# A helical minibinder on chorismate lyase

The surface of gammaproteobacterial chorismate lyase that this binder covered was made of strands, with a helical segment and a loop beside them. The binder, 64 residues long, laid its first two helices across this patch.

Target sequence: MTPEIKTNWQLYSPDSNIEFPKMKSWIEENESLMRRLRKRETEISLEVVEEGICAHTDKELNLNTAEGNLRKIYLKSHKNIVFAESFFSNEVIKKIPKFGQLDQEPLGKFLFNDSNIEKRDTYVAIYKQGDKDFIGRKCIYAYQEELFSVIEVFLFHE

Starting binder sequence: DERDERFWYYRLKLYHELRSDPKLKDLSQSELFKISRIFREQFKASSDPDDGEEIIRAILAALQ

A model of the two together, with the target as the first chain:
């Protein structure tokens, strides 16, 4: 069972009071999350949980029942360490066709190698998996004025 | 790039066909994701991106 969101998304700033304050540096990470994770873990693999077309509503993207590609993955070592969810609307995919099907490709490969992709606001929420709570971040990105989101739920605590 | 564009074109077409058929429009999101995976695998195995139409028809026939 994948992690489920427990709270609404709240805009994050460095002054925000969050439930897991020791996770602030992970939420604020603006460079490769994969590189940072590899300092903790010796081997990381990517498992695609689901990827496919759906109609999706997302307040932070200003989308209401928009068609697009929804992708859910785990980053794994000896256990699942990050749950990630991304949504790319049809308008995003028209401009970046590869976002219509990423398969096993790490999204960071594209985010940090294309200067035309701009990081915007970051939001935080609490997720639940079993009896445990975890913090997730939602990063909003823009490509040529089209917005997409990348959610990362950190399945660990500092 | 052109293959990625054709992939998405046919994926949207399949999705709209599924949603417009009264017998199929209530498929769950989980079922739609399974169908997405089937289309992807068949499209990837095809050497001709124009085969997308035939793949759609085969999937719809199987769902009958």

All structures and outcomes here were computed, and no affinity was measured.

The target's strands presented E50 through A55 and E67 through L70. Its helical segment supplied N90, I93, P97, K98 and G100, and its loop carried Q101 and D103. Each step mutated the running best, initially the starting design, and was compared with it.

## The two helices and the N-terminus

Step 1 introduced L12F+R40L, and computed binding went down. In the first helix, L12 had rested against the target's I53, whereas phenylalanine lay against E67 and N90, exchanging a hydrophobic partner for polar ones. In the second helix, leucine at 40 still touched the target's Q101 but could not keep arginine's salt bridge to D103, which the binder's K44 took up. Either mutation could have been responsible.

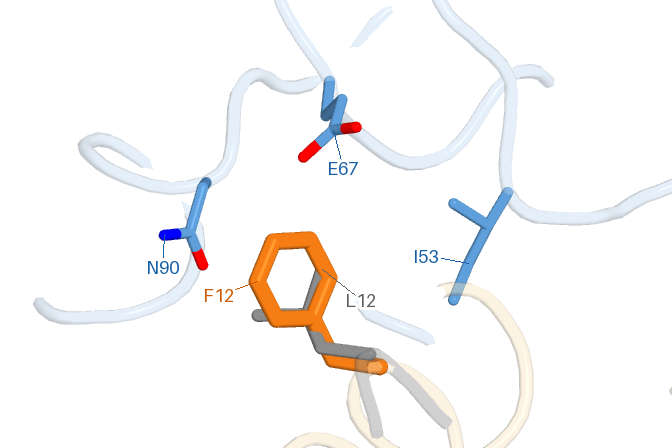
L12F is shown near the target's I53, E67 and N90, with the old side chain gray, the new one orange and target residues blue. Here and below, any dashes link polar atoms that lie close in one sampled model; the discussion ignores those that don't recur across predictions.

With S36A, step 2 lowered computed binding. This serine in the second helix had only grazed the target's E51, G52 and I53, and alanine made no lasting contact. The hydroxyl may have suited the edge of the strand, though such faint contacts explain little.

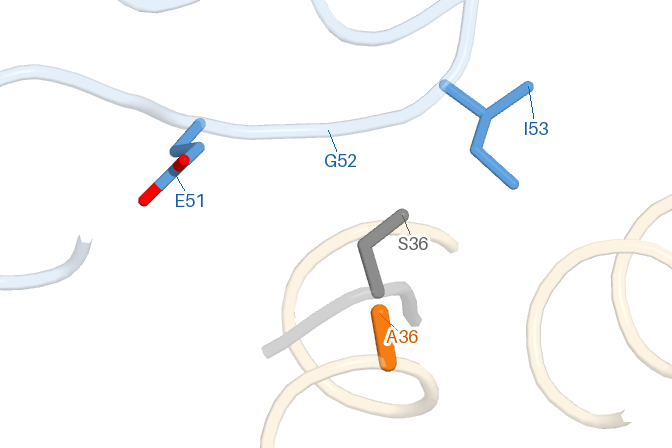
S36A is shown beside the target's E51, G52 and I53.

Step 3 tried D1Y, and computed binding fell. Aspartate and tyrosine alike just brushed the target's P97 from the binder's N-terminus, so the ring found no new packing. The binder's F33 lost touch with the target's L70, but the cause of the decline was unclear.

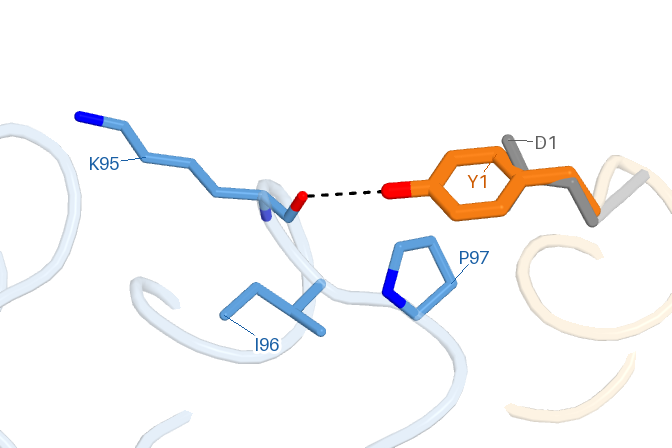
D1Y is shown with the target's K95, I96 and P97.

## Between the target's strands and helical segment

After W8Y in step 4, computed binding was essentially unchanged. From the first helix, tryptophan had packed against the target's I53, G68, N69, I93 and G100 and hydrogen-bonded to N90. Tyrosine gave up G68 and N69 but kept the rest, including the hydrogen bond. Both side chains combine an aromatic ring with a hydrogen-bond donor, which probably let one replace the other. The starting design remained the running best.

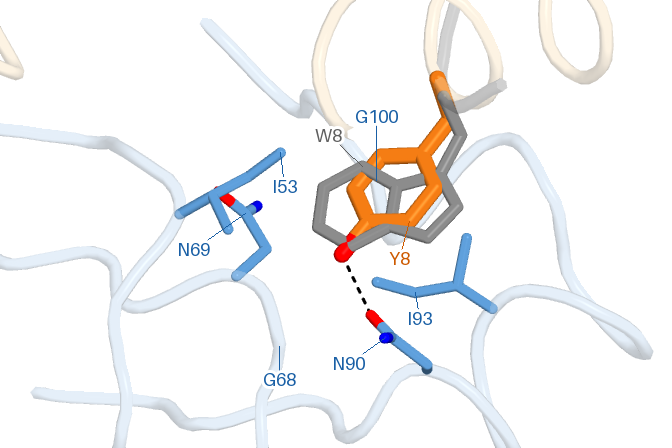
W8Y is shown among the target's I53, G68, N69, N90, I93 and G100.

Computed binding dropped sharply in step 5, with D4E+K44V. The binder's D4 had lain against the target's P97 and K98, while its K44 had been at the fringe of D103. The variant could not be placed reliably, leaving its contacts unknown. Lengthening the acid or removing a positive charge near D103 might each have mattered.

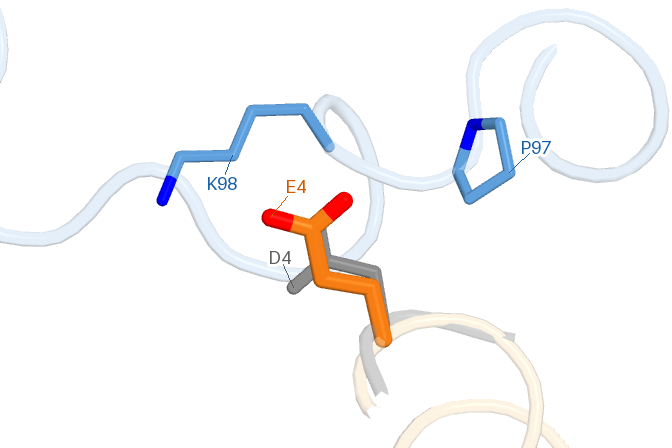
D4E is shown with the target's P97 and K98.

## Along the strands

Step 6 made F33L, and computed binding went down steeply. From the second helix, phenylalanine had covered the target's E50, E51, G52 and L70, but leucine reached only E50 and G52. Glycine has no side chain, so a flat ring can lie close to the backbone there. A smaller, branched side chain probably covered that surface less well.

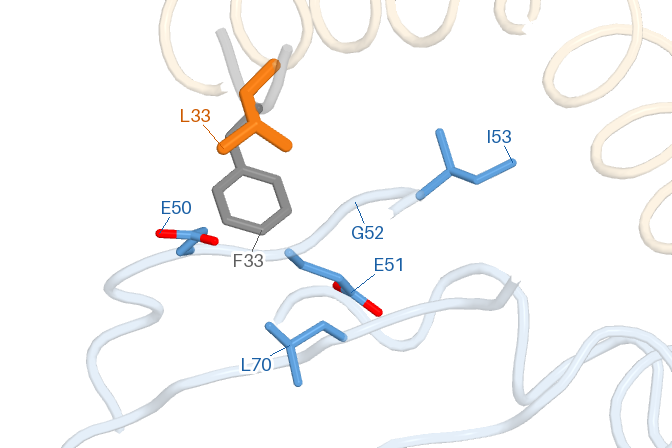
F33L is shown against the target's E50, E51, G52, I53 and L70.

L32R, in step 7, brought a large fall in computed binding. The binder's L32 had made no persistent contact with the target, yet the arginine variant had no dependable bound position. Contacts did not explain this. One possibility is that leucine helped hold the binder's helices together, a job poorly suited to a charged side chain.

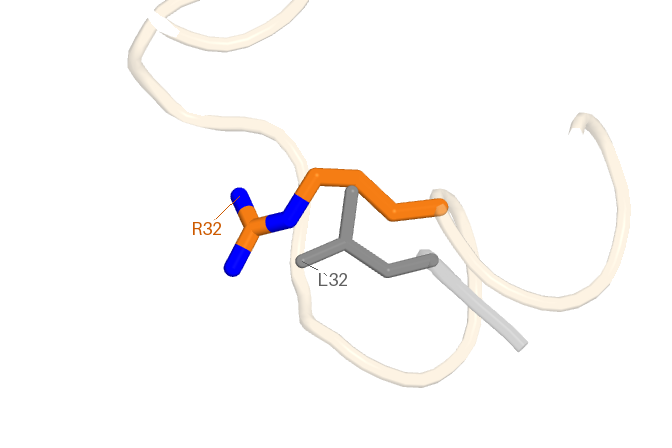
L32R is shown with no target residue near enough to be drawn.

Step 8 combined Y15K+F33R, and computed binding plunged. Y15, in the first helix, had rested on the target's I53, C54 and E67, and F33 had covered the neighboring stretch of strand. No trustworthy arrangement of the complex emerged. Although the target offered glutamates nearby, flexible positive side chains apparently could not replace this pair of rings.

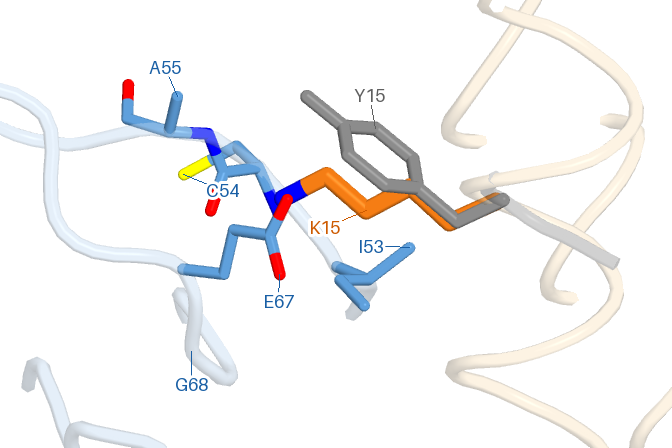
Y15K is shown on the earlier design's pose, near the target's I53, C54, A55, E67 and G68.

For W8F+Q29T in step 9, computed binding was far lower. Phenylalanine at 8 packed only against the target's N90 and I93 and had no donor for the hydrogen bond to N90. In the second helix, Q29 had hydrogen-bonded to the backbone of the target's I53 and packed against C54, whereas the shorter threonine merely skimmed C54. The comparison with W8Y suggested that the donor mattered, but Q29T prevented a clean test.

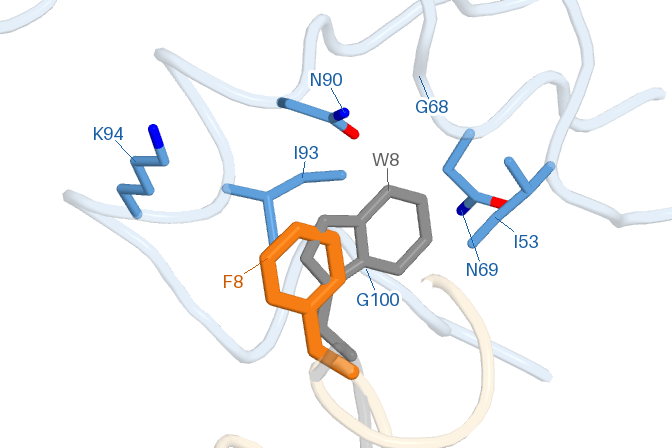
W8F is shown with the target's I53, G68, N69, N90, I93, K94 and G100.

Step 10 paired D1F+F33N, and computed binding declined. Phenylalanine at the binder's N-terminus hardly reached the target's P97, like the aspartate before it. At 33, small, polar asparagine made only glancing contact with the target's E50 through I53. This fit a preference for a ring at 33, though the contacts did not explain why the fall was milder than with F33L.

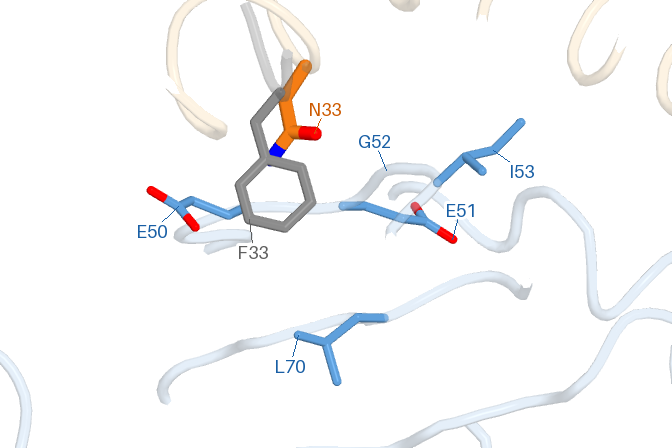
F33N is shown beside the target's E50, E51, G52, I53 and L70.

## The face of the first helix

Step 11 introduced F7Q, and computed binding went up. Both side chains packed against the target's Q101, and a polar amide may have suited that polar loop residue better than a hydrophobic ring. Elsewhere, the binder's F33 gained the target's I53 and lost L70, while Q29 lost its hydrogen bond to the I53 backbone.

The binder's R11 also formed hydrogen bonds to the target's Q101 and the backbone of G100. These had appeared in steps 1, 4 and 9 without any improvement, so they could not explain the gain alone. F7Q was carried forward as the running best.

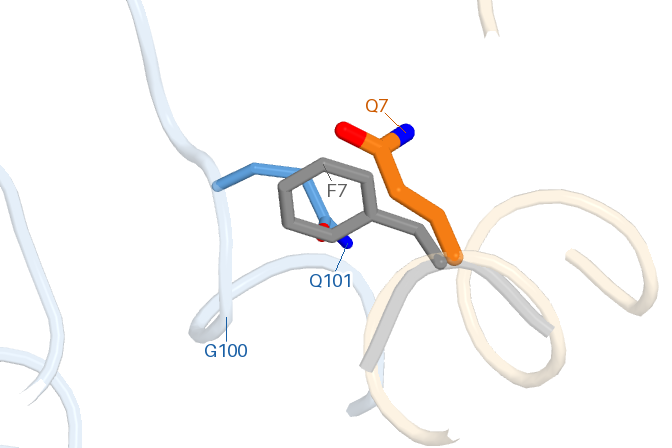
F7Q is shown next to the target's G100 and Q101.

With L12H in step 12, computed binding fell a long way. Histidine gave up leucine's packing on the target's I53 and hydrogen-bonded to E67 and N90, while the binder's W8 lost its own bond to N90. Like phenylalanine in step 1, this ring left I53 for polar neighbors. New hydrogen bonds apparently did not repay the lost packing and the disturbance at W8.

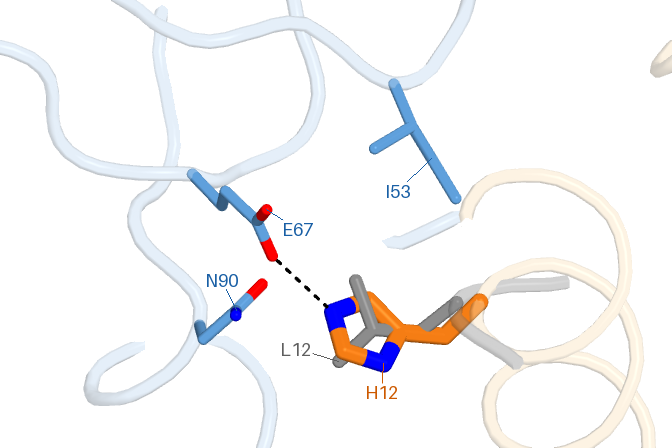
L12H is shown with the target's I53, E67 and N90.

Step 13 tested E5D+W8T, and computed binding dropped heavily. The binder's E5 had lain against the target's P97, and W8 had spanned the space from I53 to I93. The variant's placement was too uncertain to assign contacts. Threonine has a hydroxyl but far less reach than tryptophan, a plausible cause, although the shortened acid at 5 may have contributed.

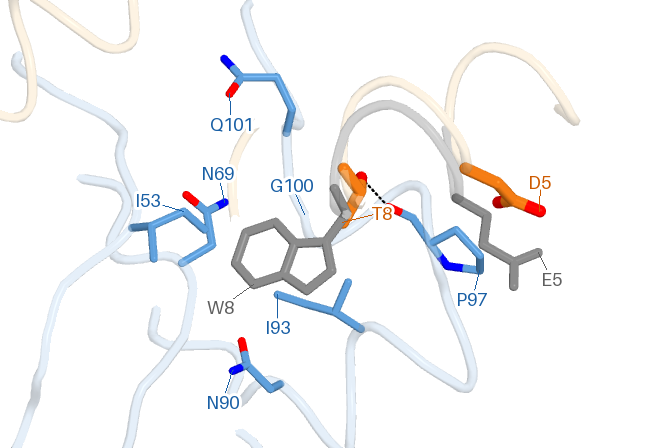
E5D+W8T is shown near the target's I53, N69, N90, I93, P97, G100 and Q101.

R11L+Y15V sent computed binding down in step 14. Leucine at 11 kept contact with the target's I53 but lost arginine's hydrogen bonds to G100 and Q101. Valine at 15 also held on to I53, without reaching C54 or E67 as tyrosine had. The binder's W8 lost its hydrogen bond to the target's N90, and R40 its salt bridge to D103. The two mutations' effects could not be separated.

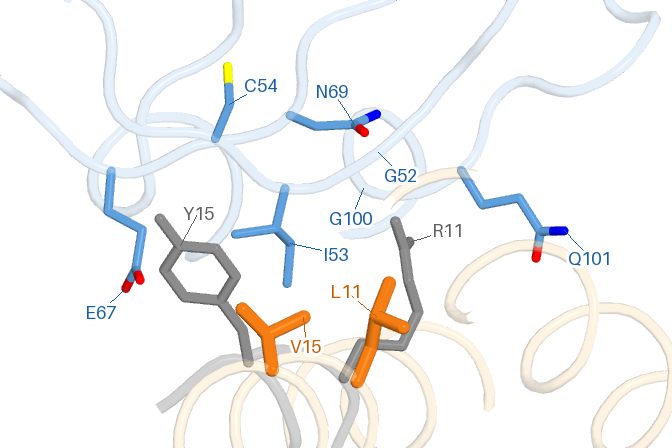
R11L+Y15V is shown with the target's G52, I53, C54, E67, N69, G100 and Q101.

In step 15, W8Y+R11A raised computed binding. Tyrosine again packed against the target's I53, N90, I93 and G100 and kept the hydrogen bond to N90. Alanine at 11 scarcely touched I53 and made none of arginine's hydrogen bonds, showing that those were dispensable here.

W8Y alone had been neutral before F7Q was present, so the gain may have come from R11A or from the combination. Perhaps a small neighbor let the tyrosine settle better, but the contacts did not establish this. Both mutations joined F7Q in the running best.

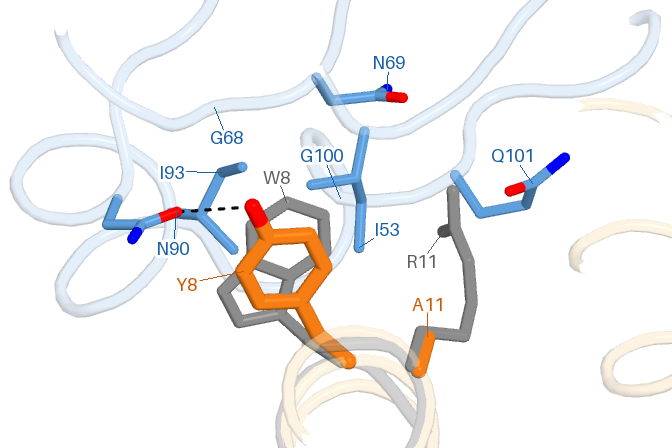
W8Y+R11A is shown among the target's I53, G68, N69, N90, I93, G100 and Q101.

Step 16 tried E5Q+S28T, and computed binding held about level. Glutamine at 5 lay against the target's P97 as glutamate had, suggesting that this contact did not need a charge. Position 28, in a binder loop, stayed clear of the target with either residue. Neither mutation was kept.

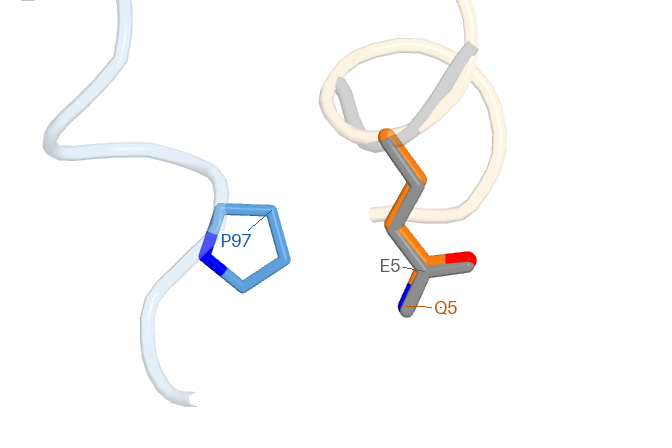
E5Q is shown beside the target's P97.

With Y8V in step 17, computed binding went down sharply. Valine still touched the target's I93 and G100, but lost I53 and all contact with N90, including the hydrogen bond. The binder's F33 also came away from I53. A short hydrophobic side chain apparently could not bridge the site as tyrosine had.

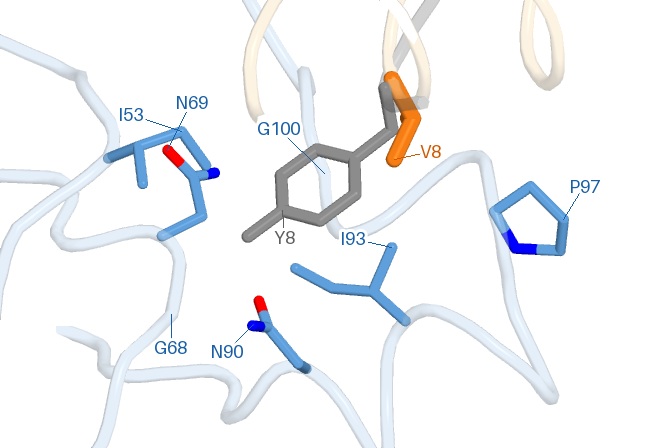
Y8V is shown with the target's I53, G68, N69, N90, I93, P97 and G100.

## The whole interface

The best design overall came from step 15 and carried F7Q+W8Y+R11A. Its computed binding was far above that of the starting design, and its interface was predicted with confidence.

Final binder sequence: DERDERQYYYALKLYHELRSDPKLKDLSQSELFKISRIFREQFKASSDPDDGEEIIRAILAALQ

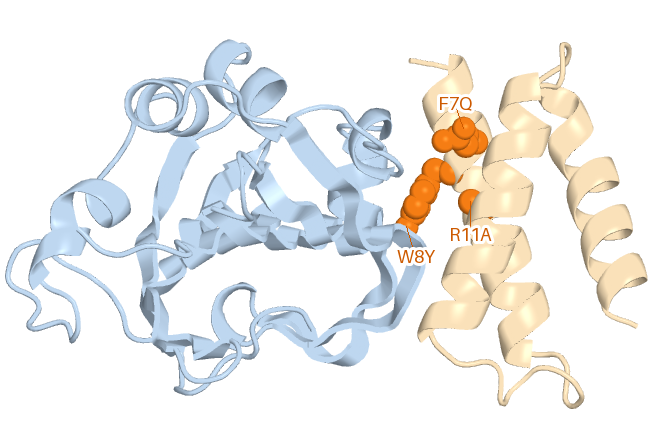
The final complex is shown with the target pale blue, the binder pale orange and the side chains that differ from the start as orange spheres.

The predictions favored a large aromatic side chain with a hydrogen-bond donor at binder position 8, either tyrosine or tryptophan, spanning the target's I53 and I93 and bonding to N90. They favored phenylalanine at 33, over the strand around the target's G52, and leucine at 12, against I53. Tyrosine at 15 also seemed worth keeping, though it was never mutated alone. Glutamine was preferred to phenylalanine at 7, and alanine at 11 did well alongside Y8.

Around this center, the binder's D4 and E5 lay against the target's P97, H16 hydrogen-bonded to E67, R40 packed against Q101, and K44 formed a salt bridge with D103. The predictions argued against small side chains at binder position 8, losing the ring at 33, adding a ring at 1 or 12, arginine at 32 and alanine at 36. Extra hydrogen bonds did not reliably help, and the favored designs kept their close packing around the target's I53.